The target was a DUF6883 domain-containing protein from the Terrabacteria group, and the sequence used may be just one domain of it. The site in question combined several beta strands with neighbouring helices and a glycine-rich loop.

Target sequence: MTAPTRLDFPLAKAQYLLNRASQPGVGGDKQKFWRQIMGFESPEVLREVILAQLSLEQLQLVGQNDYGDRYQAVILVTGISGVSWQIRTIWIVRFGEDVARFVTAFPERYGRQQ

Starting binder, a 67-residue minibinder: QEEEELDAFENLFTDFVDAAWFKYLQENGGDGGSSEDFIRAIIEFLRSQGDSEYIREFIRFFEELLQ

In silico complex, binder last:
């Protein structure tokens, strides 16, 4: 088990969160949260906003699969729309690596403005 | 090859979570409940989608978060 020393959030993962059309029977409007509630239009901006709120110290080990150790961090994200949500981010550190690789992120709790 | 399989698995996981969240928001008016309430809703949604190895592994992941 190796604690991560850096984060890797590929742009393709941000594109998947923001721009992917939903599959029939899984859900119709996966992009509604990130686009319509949070107001993101650019995968690059979404990626930058998420990374800006996250440090390695926030990652908590939550399990292991055949490929590596899973970590999570719950961060507060303020969207382009101005609303804030607590977002649970999921990461994997593959065996033999020291990089936490982004898996996905989803809303957990509505955040209030200060 | 393993990287492609892992990437596809992670994207499928994302698909199901997004679908569950959308359904949860529709049913609960947008200002979700506790984290536990959302996680339980995800598990219920996953159980409604069938009984496959992928579904069982996704359910196990969320059940571990409740412990």
């Amino acid at each position: 088990m190796t604690a991560p020393t850096r984060l890797d959030f590929p742009l393709a993962k941000a594109q998947y969160l923001l721009n992917r059309a939903s599959q029939p029977g899984v859900g119709g409007d996966k992009q509604k949260f990130w686009r319509q509630i949070m107001g993101f239009e650019s995968p690059e901006v979404l990626r930058e906003v998420i990374l800006a709120q996250l440090s390695l110290e926030q990652l908590q080990l939550v399990g292991q699969n055949d490929y590596g150790d899973r970590y999570q961090a719950v961060i507060l994200v303020t969207g382009i729309s101005g609303v804030s949500w607590q977002i649970r981010t999921i990461w994997i550190v593959r065996f033999g690596e020291d990089v936490a690789r982004f898996v996905t992120a989803f809303p957990e709790r509505y955040g209030r403005q200060q | 090859q393993e990287e492609e399989e892992l990437d596809a698995f992670e994207n499928l996981f994302t698909d199901f979570v997004d679908a569950a969240w959308f359904k949860y928001l529709q049913e609960n008016g947008g200002d979700g409940g506790s984290s536990e309430d959302f996680i339980r809703a995800i598990i219920e949604f996953l159980r409604s989608q069938g009984d496959s190895e992928y579904i069982r592994e996704f359910i196990r992941f969320f059940e571990e978060l409740l412990q």

Every structure and binding effect described here was computed, and nothing was measured. Each step mutated the incumbent, meaning the best design up to that point.

The first step put D18F in helix 1 and F38L in helix 2. Given both, the binder was predicted to bind far better. The starting design could not be placed reliably on the target, but now binder F18 nestled among target K30, F33, W34, A105, F106 and P107, while binder L38 rested against target E108. Trading a carboxylate for a phenyl ring plausibly suited that largely nonpolar pocket, though this step could not divide the credit. The double mutant became the incumbent.

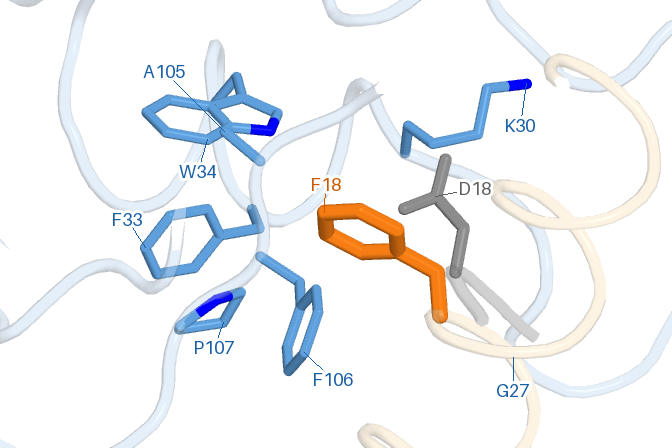
D18F near target K30, F33, W34 and F106, with the old side chain gray, the new one orange and target residues blue. Here and below, any dashes link polar atoms that lie close in one sampled model; a bond that most other predictions lack is treated as absent in the text.

Next came F18N with I39Y in helix 2, and modelling suggested much poorer binding. Binder N18 only grazed target W34, leaving the rest of the pocket untouched. Binder Y39 hydrogen-bonded to target R88 and E108, which isoleucine had merely brushed, but those bonds apparently could not make up for the missing ring. The incumbent stayed.

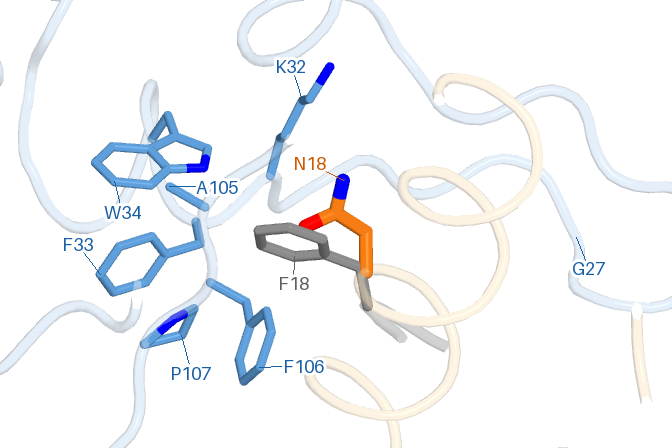
F18N beside target F33, W34, F106 and P107.

After L6Q in helix 1 and L65W in helix 3, predicted binding was far weaker. Binder position 6 still touched target Y67, while position 65 kept target R88 and exchanged V62 for E108. The indole may have been too bulky for leucine's place against the strands, although the glutamine could also have contributed. Both were dropped.

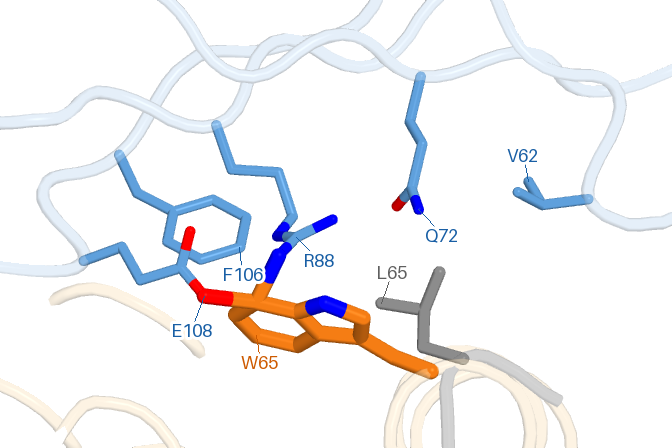
L65W with target V62, Q72, R88 and E108.

As far as predicted binding went, F13T plus F22I, both in helix 1, was strongly detrimental. Binder F13 had leaned on target T104, and binder F22 on target K32 and F33. The threonine hardly reached T104, and the isoleucine only skimmed target G27, G28, D29 and K32. Binder W21 also lost target W85 and its hydrogen bond to the backbone of target P107. Smaller, beta-branched residues could have cost both packing and helix stability, and the pair was discarded.

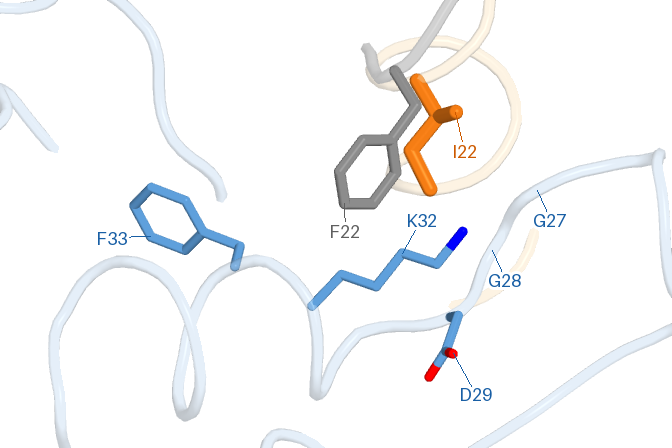
F22I alongside target G27, G28, D29, K32 and F33.

The variant with V17Y in helix 1 and I39T was expected to bind much more weakly than the incumbent. Binder Y17 stayed against target F106 and added a hydrogen bond to the backbone of target P107, while binder T39 made no lasting contact. Elsewhere, binder T14 lost target Y16 and K30, and binder E2 lost target Y67, so the large ring may have displaced helix 1. Neither mutation was kept.

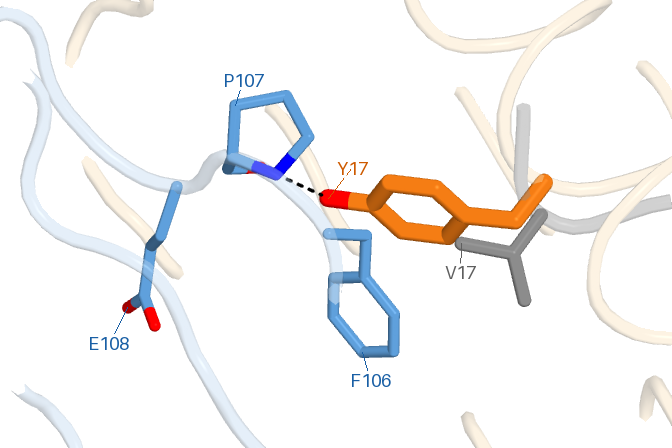
V17Y next to target F106, P107 and E108.

Once E10Y was introduced in helix 1, the design became a weaker binder in the model. Binder E10 had touched target K13 and V103 and formed a salt bridge with the lysine, whereas tyrosine kept only V103. Neighbouring binder N11 lost its hydrogen bond to K13 too. Since this was a single mutation, removing the negative charge beside that lysine was a reasonable explanation. E10 stayed.

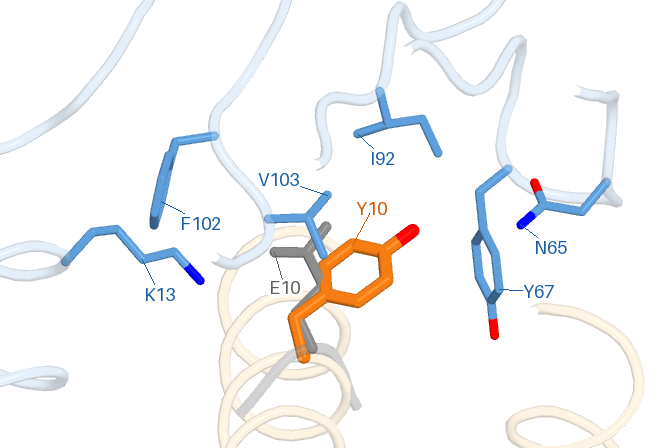
E10Y with target K13, Y67 and V103.

Given N11H in helix 1 and L38N, the binder was predicted to bind worse. Binder H11 still lay against target Y16 but lacked the asparagine's hydrogen bond to target K13. Binder N38 replaced leucine's packing against target E108 with a hydrogen bond to its backbone, and binder S35 stopped packing there as well. Either site might have been responsible, and the incumbent was unchanged.

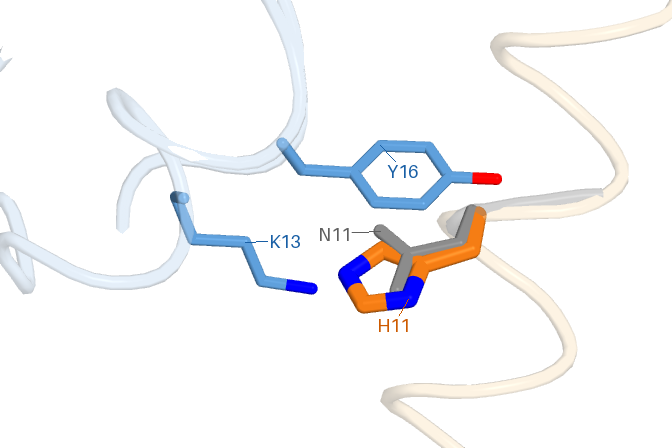
N11H beside target K13 and Y16.

Modelling F62W in helix 3 suggested poorer binding. Both rings touched target F106, so the larger one gained no new partner, while binder F61 lost target V62 and binder E2 lost target Y67. Extra bulk may have nudged the helices, but the contacts gave no clear cause. The mutation was dropped.

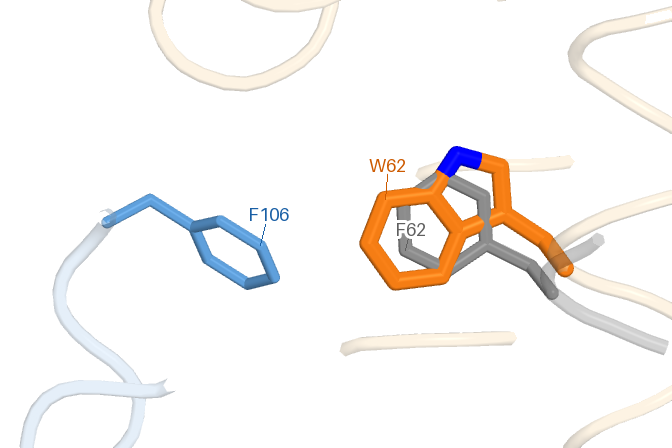
F62W next to target F106.

Computed binding after W21I in helix 1 was about the same. Binder W21 had contacted target F33, W85 and P107 and hydrogen-bonded to the P107 backbone. Isoleucine gave up that bond and sat against target F106 and P107. New contacts elsewhere, including binder F16 with target V26 and binder F22 with target G28, may have compensated. The incumbent kept its tryptophan.

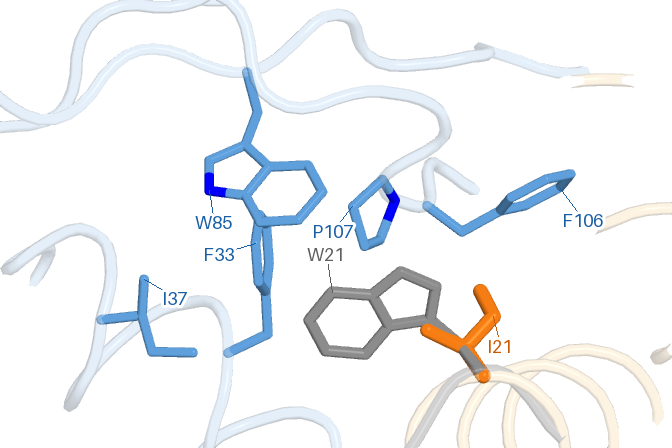
W21I among target F33, W85, F106 and P107.

For predicted binding, S35P in helix 2 together with F62M was beneficial. Binder P35 lost serine's hydrogen bond to target E108 but rested against both E108 and R109, and proline is often comfortable at the start of a helix. Binder M62 only brushed target F106, yet nearby binder E64 gained target G63 and binder L65 gained target I90. A flexible methionine may have let helix 3 settle, though neither mutation was tested alone. Both went into the new incumbent.

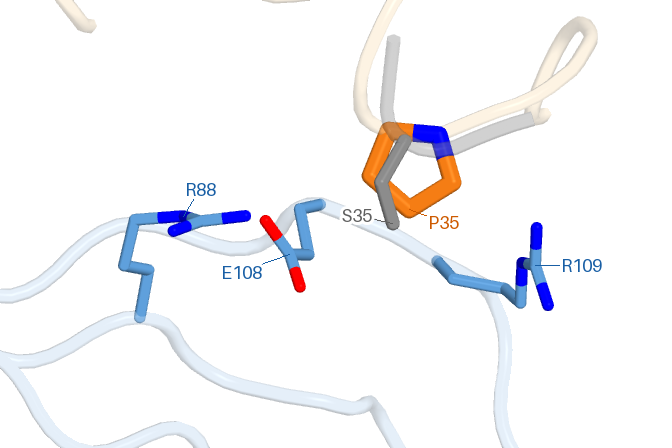
S35P with target R88, E108 and R109.

The V17I variant was expected to bind about on par with that incumbent. Isoleucine met target F106 just as valine had. Binder L38 picked up F106 as well, while a few contacts disappeared, including binder F13 with target T104. One extra carbon seemed tolerable without being useful, so V17 remained.

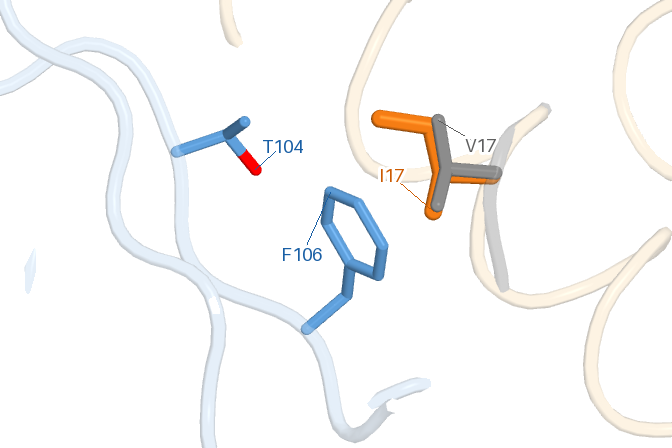
V17I near target T104 and F106.

With N11D and W21E introduced, the design became a far weaker binder in the prediction. Binder D11 kept target Y16 and made a salt bridge with target K13. Binder E21 touched target F106 and P107, losing F33, W85 and the backbone hydrogen bond. Isoleucine had made that same trade harmlessly, so the likelier problem was a charge on a nonpolar surface, although D11 could not be cleared. Neither was carried forward.

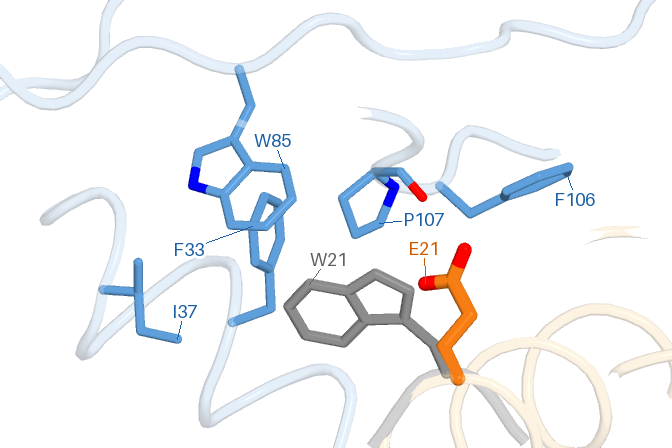
W21E among target F33, W85, F106 and P107.

Given F22L, the binder was predicted to bind much as before. In this incumbent, binder F22 leaned only on target K32, which leucine just grazed. Binder W21 also lost its hydrogen bond to target P107. Apparently neither that bond nor a ring at position 22 was essential, but with nothing gained, F22 stayed.

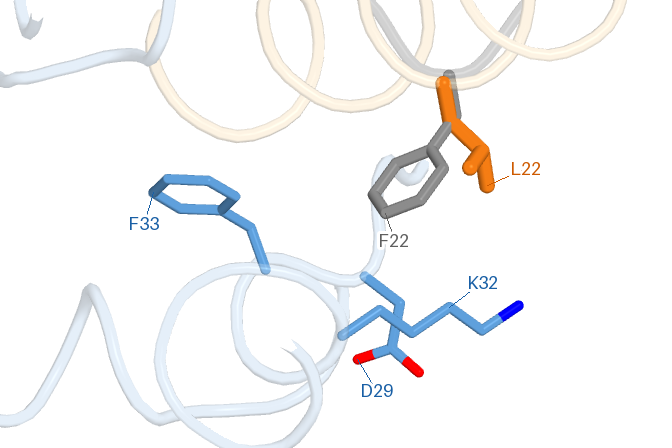
F22L beside target D29, K32 and F33.

Modelling L6S with the loop mutation D31M suggested essentially unchanged binding. Binder S6 let go of target Y67, and binder position 31 moved from target Y110 to W85. The salt bridge from binder E57 to target R70 vanished, while binder L38 gained target F106. These changes may have been minor or may have cancelled out. The incumbent stood.

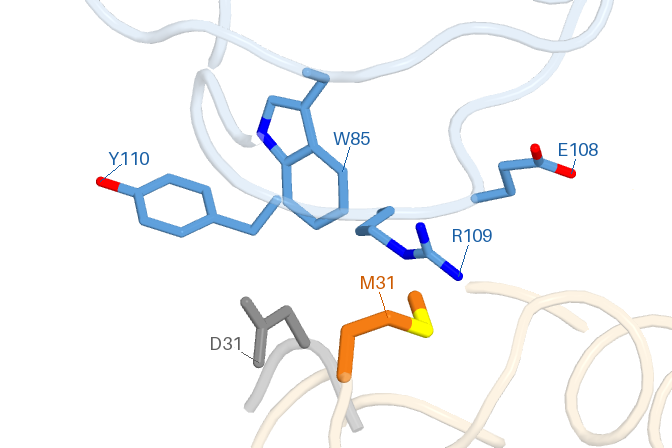
D31M with target W85, R109 and Y110.

After F18K and D31I, predicted binding was far weaker. The binder could no longer be placed reliably, so there were no new contacts to interpret. Lysine had replaced the ring that filled the pocket at target F33 and W34, echoing the charged aspartate of the starting design. That made position 18 the main suspect, though I31 was not tested separately. Both were rejected.

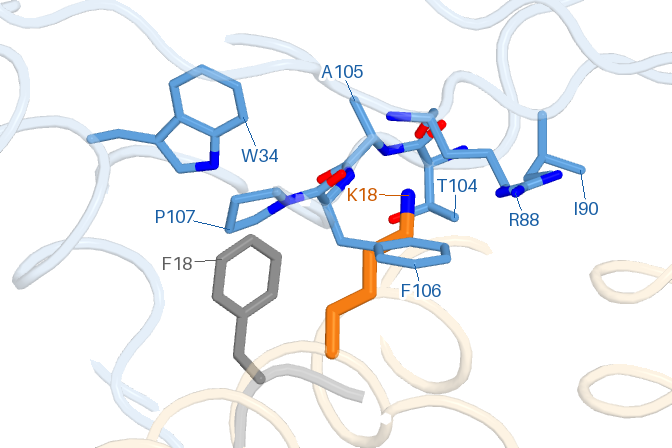
F18K laid onto the earlier design's pose, near target W34, A105, F106 and P107.

In terms of computed binding, T14I in helix 1 with F22I was strongly detrimental. Binder I14 touched target Y16, L17, K30 and T104, but could not make threonine's hydrogen bond to T104. Binder I22 lay against target D29 as well as K32. Broader contact therefore did not help. The missing hydroxyl may have mattered, or isoleucine may have fitted position 22 less well than leucine, since both variants carrying it fared badly. The incumbent held.

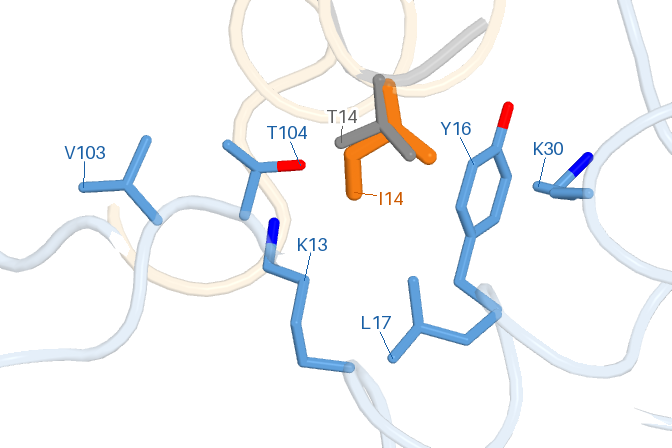
T14I among target Y16, L17, K30 and T104.

The variant with W21Y and the loop mutation S34Q was expected to bind more weakly than the incumbent. Binder Y21 kept target F33, W85 and P107 without the backbone hydrogen bond, and binder Q34 lost serine's faint touch on target R109. That bond had been dispensable in other variants, so the contacts did not really explain the decline. Neither mutation was kept.

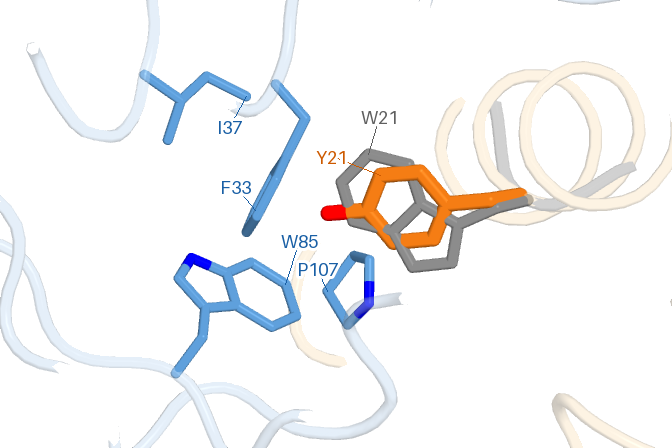
W21Y near target F33, I37, W85 and P107.

Once F61T was introduced in helix 3, the design became a tighter binder in the model. Threonine touched target R70, as phenylalanine had, and the gains lay elsewhere: binder F13 reached target I90, binder I39 met target R88, and binder M62 settled against target F106. Removing a bulky ring plausibly let the helices sit closer to the strands. This variant became the incumbent.

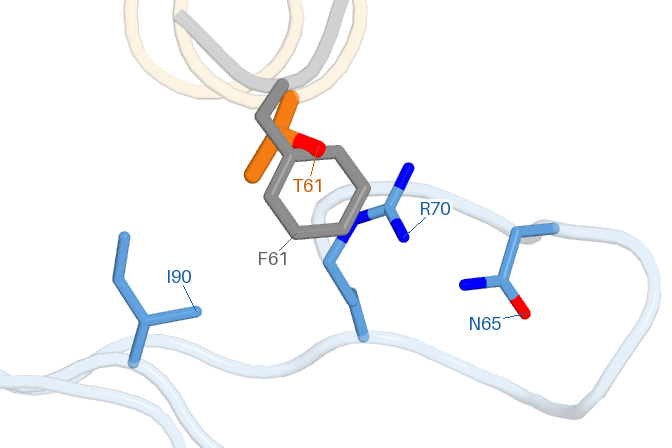
F61T with target N65, R70 and I90.

That design was the best overall. It carried D18F, S35P, F38L, F61T and F62M, had a confidently modelled interface, and was predicted to bind far better than the start.

Final binder: QEEEELDAFENLFTDFVFAAWFKYLQENGGDGGSPEDLIRAIIEFLRSQGDSEYIREFIRTMEELLQ

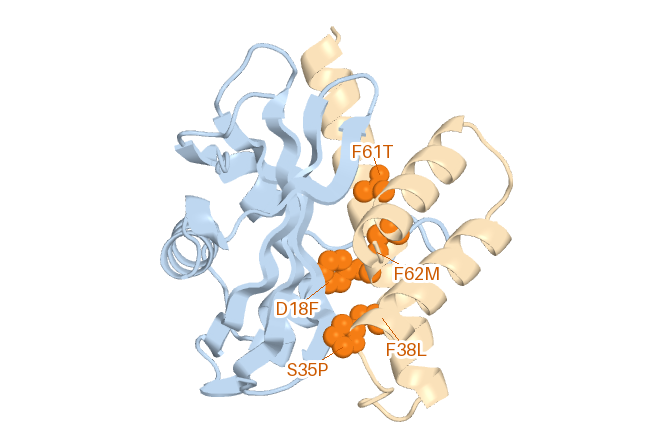
The whole final complex, with the target pale blue, the binder pale orange and side chains that differ from the start as orange spheres.

Above all, the predictions favored phenylalanine at binder position 18, in the pocket around target F33, W34, F106 and P107. Every design with a polar or charged residue there fared far worse. Nearby, they accepted valine or isoleucine at binder position 17, tryptophan or isoleucine at 21, and phenylalanine or leucine at 22. They also favored binder E10 opposite target K13. The best design had further polar links from binder N11 to target K13, binder T14 to target T104 and binder D15 to target K30, though none was tested alone.

Against the strands, the predictions favored modest side chains: threonine at binder position 61 and, with less certain individual credit, P35, L38, M62 and L65. They disfavored tryptophan at binder position 62 and, on the evidence of paired mutations only, tryptophan at 65, tyrosine at 17, glutamate at 21 and isoleucine at 22. In these models, an added hydrogen bond or salt bridge did not rescue a variant that had given up a hydrophobic side chain at position 18 or 21.